A minibinder against a TNase-like domain-containing protein

The starting design was a 73-residue helical minibinder, modelled with its first and fourth helices against a TNase-like domain-containing protein. All structures and binding effects described here were computed, not observed.

Target sequence: MRYIYIIFILILSLPASAKDFPAIIGRSSVIDGDTIDIQGQRVRIWGIDAPESRQTCEDADHVPYRCGKVAAFALSDWLDKSQPITCEPKYKDRYQRFVAMCYRNDKQDIGLFMVKNGYALDWPSYSKGFYAEVQMSAKQDKRGIWQGAFIEPWKWRKQK

Starting design: QPPPRYSADRVRRYMLILLGGSDPDARARLRREFERLGADTLTLAEVRRIFRLFRRFFSEDDRRDLRRIVGLP

Computed backbone of the complex, before any changes:
């Protein structure tokens, strides 16, 4: 007597809209303070603007330092503590990069970390002030770039 | 006293940041050098050898940041 087991696999196909992108998940590497790489896919961190890689700021003693590199190094060390990274894309920008909210394995928001510690600014034209309150806290406590003088990254880019 | 050892992962991550995103061949070569070493920690001589292999990609400010951040003399 032979028993034949027929397993029916129910295939659930979820409709994908033009604004719904699959999550990007993997071990990350940091390119700069607001750009990461996951398995060859470059991802721009949504809603923040970090100092440019060549940008300098002043510390509390008016001494120049490379605040763009400091932001990238801090992000790299912080992400390494909780891999992999999950990015949830919101859209593609005009350079065909995914712009995403990204999270560590422990669910902590990358954009929040960067703004909370003064490694990036809330970028209101894209975020509509999503990180504005945590930025105010960073400014009040003089964290990161708020320890001294700096030029907003979007202004710095225009000066060349 | 024993000579200092350096985290291979931390040195690799920081060198990738200093290289930036504009030269994928340089980034791939850097990853391969660390894969070839296969060690969790590096000697000072090993760190200096890797810095020399990629020296032309780094400004003096980049090299200063590397020394400071990884604790090189």
């Amino acid at each position: 007597m032979r028993y034949i087991y027929i397993i029916f696999i129910l295939i659930l196909s979820l409709p994908a809209s033009a604004k719904d992108f699959p999550a990007i998940i993997g071990r990350s590497s940091v390119i700069d303070g607001d750009t990461i790489d996951i398995q060859g896919q470059r991802v721009r961190i949504w809603g923040i603007d970090a100092p440019e890689s060549r940008q300098t700021c002043e510390d509390a003693d008016h001494v120049p330092y490379r605040c763009g590199k400091v932001a990238a190094f801090a992000l790299s060390d912080w992400l390494d503590k909780s891999q992999p990274i999950t990015c949830e894309p919101k859209y593609k920008d005009r350079y065909q990069r995914f712009v995403a909210m990204c999270y560590r394995n422990d669910k902590q928001d990358i954009g929040l970390f960067m703004v909370k510690n003064g490694y990036a600014l809330d970028w209101p034209s894209y975020s509509k002030g999503f990180y504005a309150e945590v930025q105010m806290s960073a400014k009040q406590d003089k964290r990161g770039i708020w320890q001294g003088a700096f030029i907003e990254p979007w202004k710095w880019r225009k000066q060349k | 006293q024993p000579p200092p050892r350096y985290s291979a992962d931390r040195v690799r991550r920081y060198m990738l940041i200093l290289l930036g995103g504009s030269d994928p061949d340089a980034r791939a070569r850097l990853r391969r050098e660390f894969e070839r070493l296969g060690a969790d920690t590096l000697t000072l001589a090993e760190v200096r050898r890797i810095f020399r292999l990629f020296r032309r990609f780094f400004s003096e400010d980049d090299r200063r940041d590397l020394r400071r951040i990884v604790g090189l003399p």

Residues are the binder's unless marked as the target's. Helix 1 laid R13, Y14, I17 and L18 along the target's helical face from K69 to D80. G21, in the following loop, and R31, in helix 2, reached the target's strand residues R42 and S29. Helix 4 presented D61, D62 and D65 to target R66, and I69 to target F73.

The first variant combined G21→S and V70→L. The G21 backbone had hydrogen-bonded to target R42, while V70 in helix 4 had no lasting contact. If tested, the variant should come out far behind the starting design. Serine only grazed target I31 and R42, without the hydrogen bond, L70 stayed clear, and D61 stopped resting against target R66. The loop may need glycine's small size or backbone freedom.

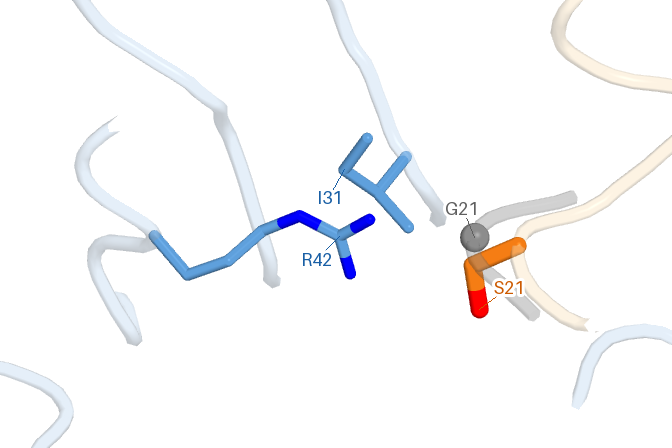
G21→S beside target I31 and R42, with the old side chain gray, the new one orange and target residues blue. In every panel, a dashed line is a polar contact in that particular model; the text goes by what most predictions agree on, which may be fewer bonds.

D61→Q and D62→W changed two neighbors of target R66, which D61 had held through packing and a backbone hydrogen bond, and D62 through a salt bridge. Carrying both, the binder was predicted to bind far worse than the best design so far. Q61 brushed the arginine and W62 found no partner. New hydrogen bonds, from S59 to target R66 and from I17 to target K69, apparently could not replace the lost charge pairing.

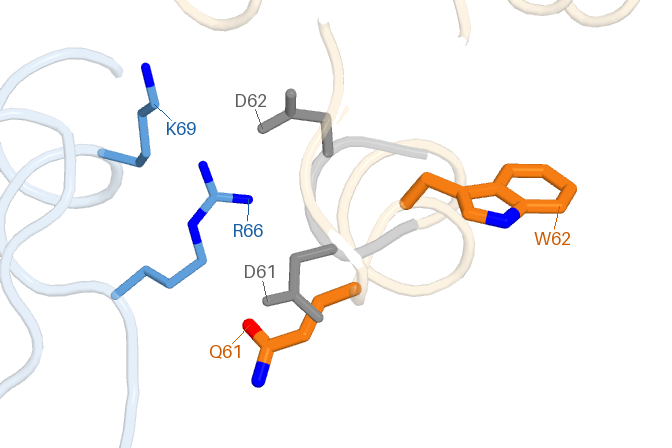
D61→Q and D62→W near target R66 and K69.

D9→Y and Y14→H both fell in helix 1. D9 had sat near the similarly charged target D80, and Y14 had lain against target F73 and D77, hydrogen-bonding to the latter. Bearing these edits, the binder was expected to bind much less strongly. It could not be placed reliably on the target. Histidine may be too short to do both of tyrosine's jobs, though either edit could have been responsible.

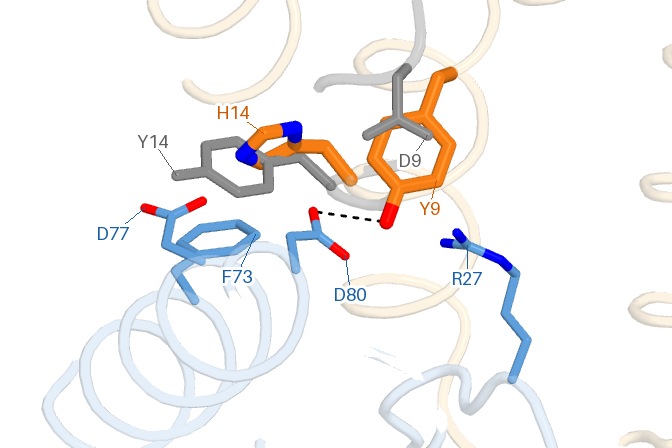
D9→Y and Y14→H with target F73, D77 and D80.

R27→L removed a positive charge in helix 2 near target R42, and D62→E lengthened a salt-bridge partner of target R66. The computed call on the pair was strongly unfavorable. No dependable binding arrangement emerged, leaving it unclear why easing a repulsion while keeping the acid fared so poorly.

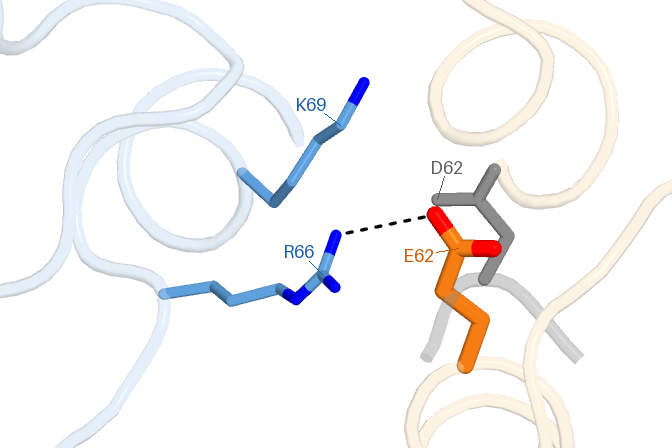
D62→E near target R66 and K69.

R13→G came with D65→L. R13 had hydrogen-bonded to the side chain and backbone of target S76 and formed salt bridges with target D77 and D80, while D65 had paired with target R66. In a test, this variant should fall far behind the best design so far. Its position on the target was uncertain, plausibly because both helices lost charged anchors and glycine tends to loosen a helix.

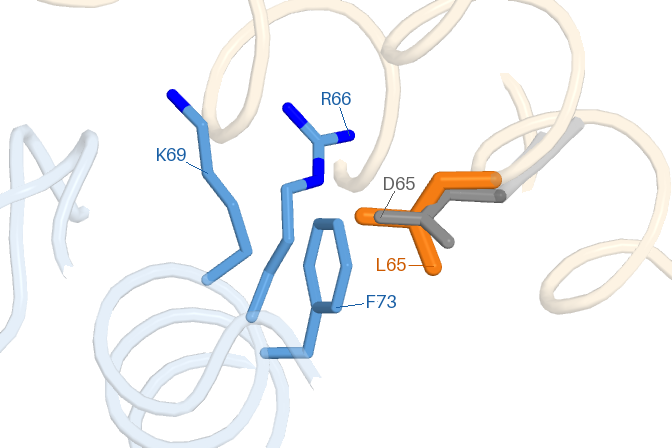
D65→L, overlaid on the earlier design's pose, with target R66, K69 and F73.

R27→I again replaced the arginine near target R42, this time with S59→Y at a loop position that had skimmed target R66. With these edits, modelled binding was far worse. I27 made no lasting contact, and Y59 leaned on target R54. D61 traded its earlier contacts for salt bridges to target R66 and K69, D62 also paired with that lysine, and D65 lost its bridge. The rearranged acids may have fitted less well despite the added pairs.

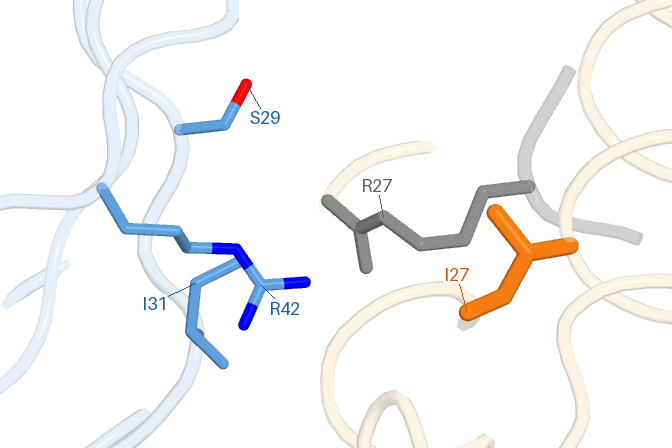
R27→I beside target S29, I31 and R42.

S59→G and D62→N altered the light touch and one of the salt bridges at target R66. The binder bearing them was predicted to bind less strongly. G59 lost contact, while N62 still hydrogen-bonded to the arginine. A neutral amide probably holds that positive side chain less firmly than a carboxylate does.

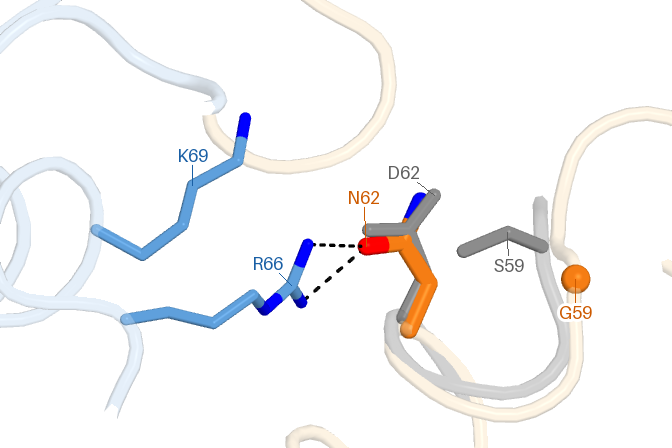
D62→N and S59→G near target R66 and K69.

L18→P was paired with G21→A. L18 had nestled against target K69 and F73, and G21 had supplied the backbone bond to target R42. The predicted effect was strongly unfavorable. P18 kept only a faint contact with the lysine, and A21 grazed target I31 and R42 without the bond. Proline likely disturbed the end of helix 1 as well as shrinking its nonpolar surface.

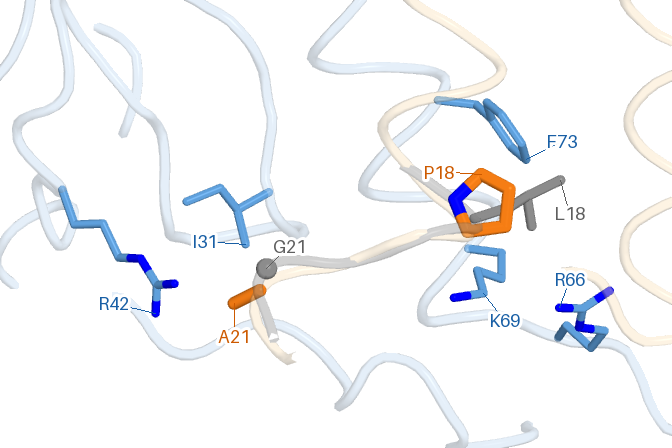
L18→P and G21→A with target I31, R42, K69 and F73.

Y14→W enlarged the ring lying on target F73 and D77, and I17→L reshaped the side chain seated among target V30, A72 and F73. If tested, the pair should trail the best design so far by a wide margin. The prediction settled on no trustworthy complex. Both edits kept hydrophobic character, so exact shape or the tyrosine hydroxyl may matter here.

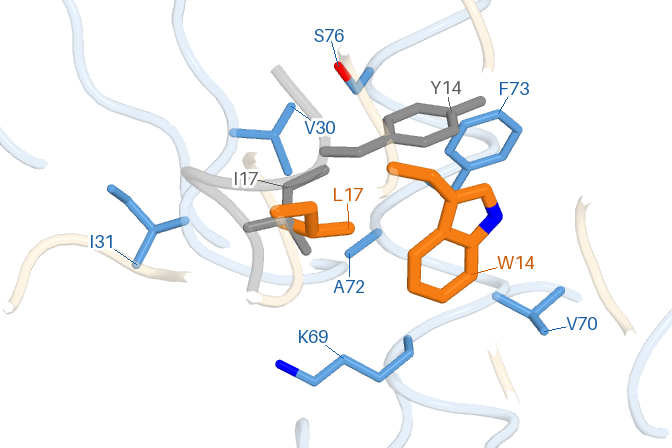
I17→L and Y14→W with target V30, A72, F73 and S76.

I17→Y put an aromatic ring at that same nonpolar patch, while D61→E extended the acid resting on target R66. Carrying both, the binder was expected to bind far worse. Its placement was again unreliable. A site that accommodates isoleucine may lack room for tyrosine, although the two edits could not be separated.

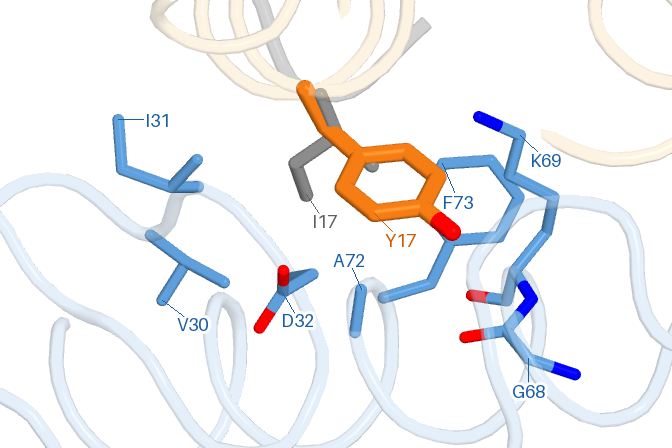
I17→Y, overlaid on the earlier design's pose, with target V30, K69, A72 and F73.

R10→A shortened a helix 1 residue that had lightly touched target D77, and R27→Q neutralized the charge near target R42. With these edits, predicted binding was weaker. Neither new residue held a contact, G21 lost its bond to target R42, and D61 no longer lay against target R66. R27 may help position the neighboring loop, and R10 may contribute attraction to the target's acids.

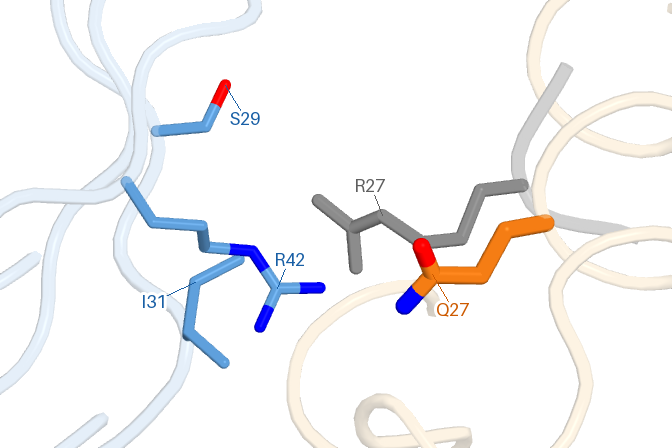
R27→Q beside target S29, I31 and R42.

R13→Y replaced the arginine engaging target S76, D77 and D80, and was accompanied by D61→E beside target R66. The computed verdict was strongly unfavorable, with no credible placement on the target. Tyrosine can donate a hydrogen bond but cannot balance two carboxylates, which is a plausible cause, though D61→E had also appeared in an earlier poor variant.

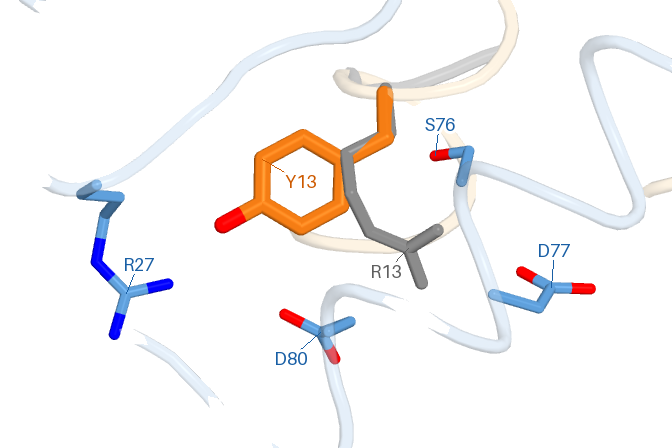
R13→Y, overlaid on the earlier design's pose, with target S76, D77 and D80.

Y14→K and D61→W exchanged the ring on target F73 and D77 for a positive charge, and an acid on target R66 for a ring. Tested together, they should come out behind the best design so far. K14 formed a salt bridge with target D77, lay against target F73 and hydrogen-bonded to its backbone. W61 spread over target T56, Y65 and R66. I17 gained a backbone bond to target K69, but L18 lost its packing there. Lysine's fit to the acid may explain why this loss was smaller than with the other Y14 variants.

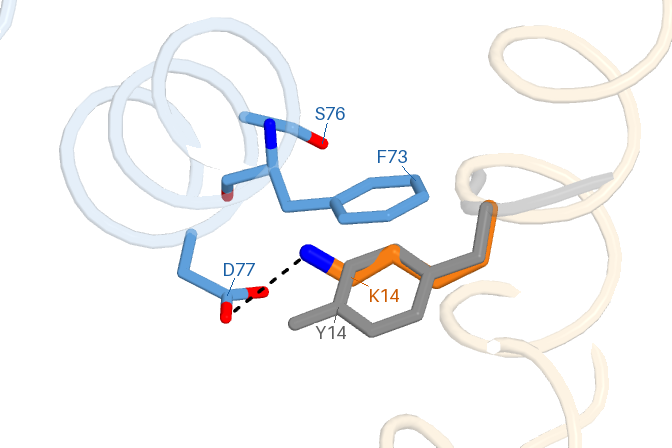
Y14→K with target F73, S76 and D77.

D61→F and D62→R replaced two of the acids engaging target R66. The binder carrying them was predicted to bind far worse, and no convincing complex was found. Putting an arginine opposite the target's arginine probably turned attraction into repulsion.

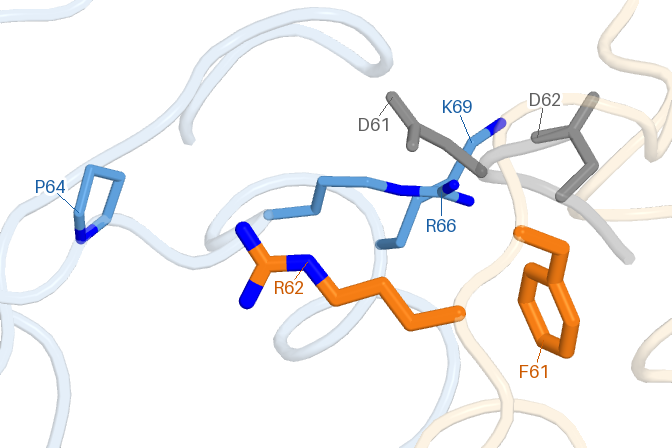
D61→F and D62→R near target P64, R66 and K69.

R13→I and D61→Y changed the partner of target S76, D77 and D80 and one partner of target R66. Bearing these edits, the binder was expected to bind much less strongly. Its orientation could not be established. Isoleucine offers neither charge nor side-chain hydrogen bonds, and the result matched both other variants lacking R13.

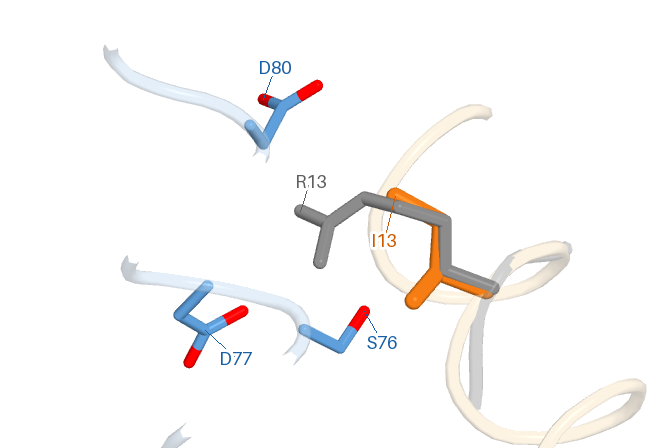
R13→I, overlaid on the earlier design's pose, with target S76, D77 and D80.

L19→I altered a helix 1 residue with no regular target contact, and R27→P replaced the arginine near target R42. The predicted effect was unfavorable. I19 stayed out of contact and P27 skimmed target I31 and R42. I17 gained a backbone bond to target K69, but G21 lost its bond and D61 its packing. As with R27→Q, the loop may have shifted.

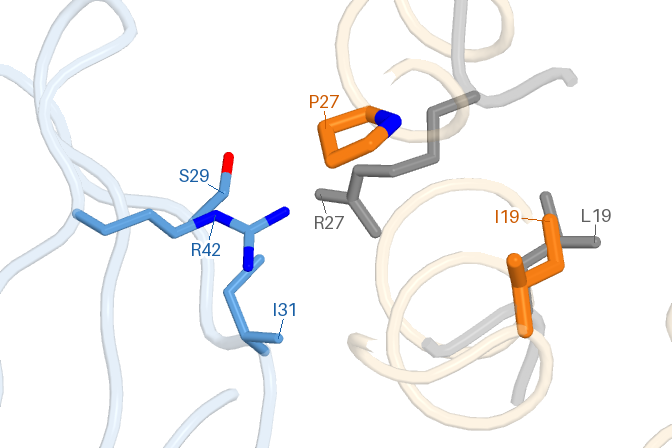
R27→P and L19→I with target S29, I31 and R42.

R10→Y and G21→W placed large rings at the light contact with target D77 and the backbone bond to target R42. In a test, they should land far behind the best design so far. Y10 still only brushed the aspartate. W21 pressed against target I31, T35 and R42, and R27 no longer sat near the target's arginine. The hydrogen bond was gone, as with serine and alanine, and extra surface apparently did not compensate.

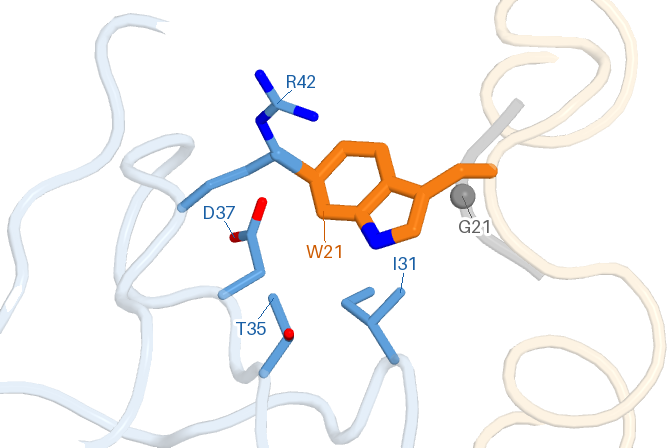
G21→W with target I31, T35, D37 and R42.

Y6→V, in the loop before helix 1, was combined with V70→L. Neither original residue had kept contact with the target. Carrying both, the binder was predicted to bind better, so this became the best design so far. Neither new residue engaged the target, and D61 lost its packing against target R66, so the contacts did not explain the gain. The presence of V70→L here suggested that G21→S was the likelier problem in the first variant.

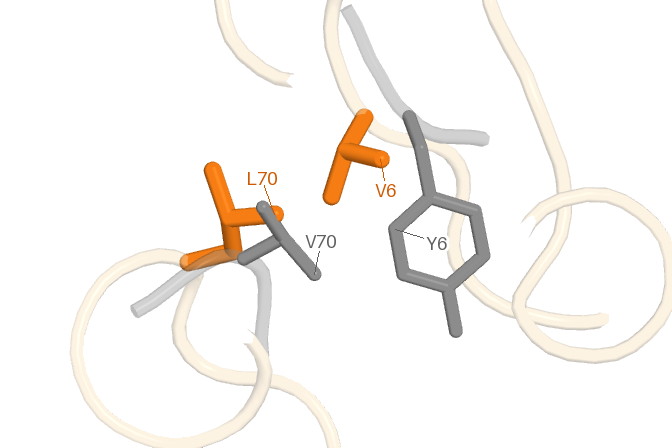
Y6→V and V70→L, with no target residue close enough to be drawn.

V47→I and I69→G were then added to that design. V47 in helix 3 had no lasting target contact, whereas I69 had rested on target F73. With these edits, modelled binding was stronger, and both were kept. I47 remained out of contact and G69 only grazed the phenylalanine. D65 now lay against target R66, R64 approached that similarly charged residue, and R31 lost its hydrogen bond to target S29. Helix 4 may have settled differently, but neither edit could be credited alone.

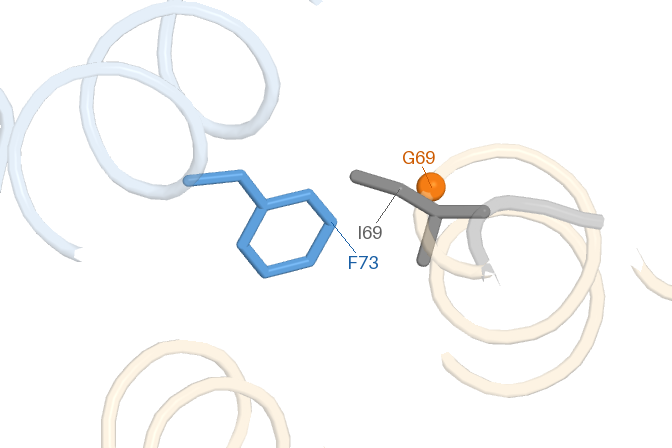
I69→G beside target F73.

The best design overall carried Y6→V, V47→I, I69→G and V70→L and was predicted to bind better than the start. Its confidently modelled interface retained the main helix 1 contacts and included a salt bridge from R10 to target D77 and a backbone bond from I17 to target K69.

Final design: QPPPRVSADRVRRYMLILLGGSDPDARARLRREFERLGADTLTLAEIRRIFRLFRRFFSEDDRRDLRRGLGLP

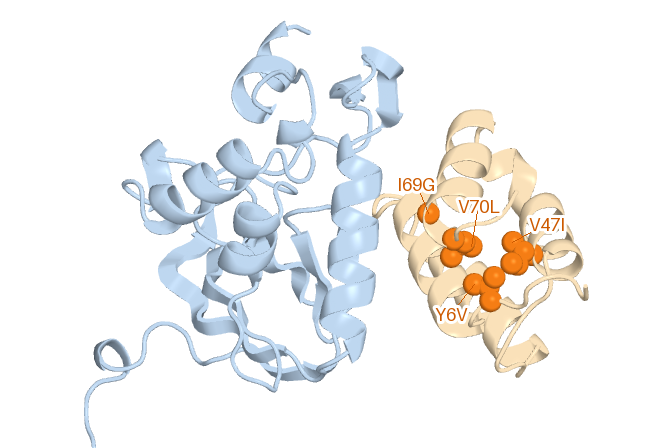
The final complex, with the target pale blue, the binder pale orange and side chains that differ from the start as orange spheres.

Every variant changed two positions, so the preferences of single residues remain inferences. The predictions favor arginine at 13 for target S76, D77 and D80, supported by arginine at 10. They favor tyrosine at 14 to cover target F73 while hydrogen-bonding to target D77, and the aliphatic I17 and L18 against target V30, K69, A72 and F73. Glycine at 21 suits the backbone bond to target R42, and aspartates at 62 and 65 suit target R66. D61 was absent from the final contacts, yet no variant replacing it improved.

The predictions argue against adding a side chain at 21, reshaping 17, putting proline at 18 or stripping the acids facing target R66. Removing a nearby like charge was no shortcut, since every variant replacing D9 or R27 fared worse. The predicted gains came from leaving the main contacts intact and editing the periphery, where a large side chain at 69 was dispensable.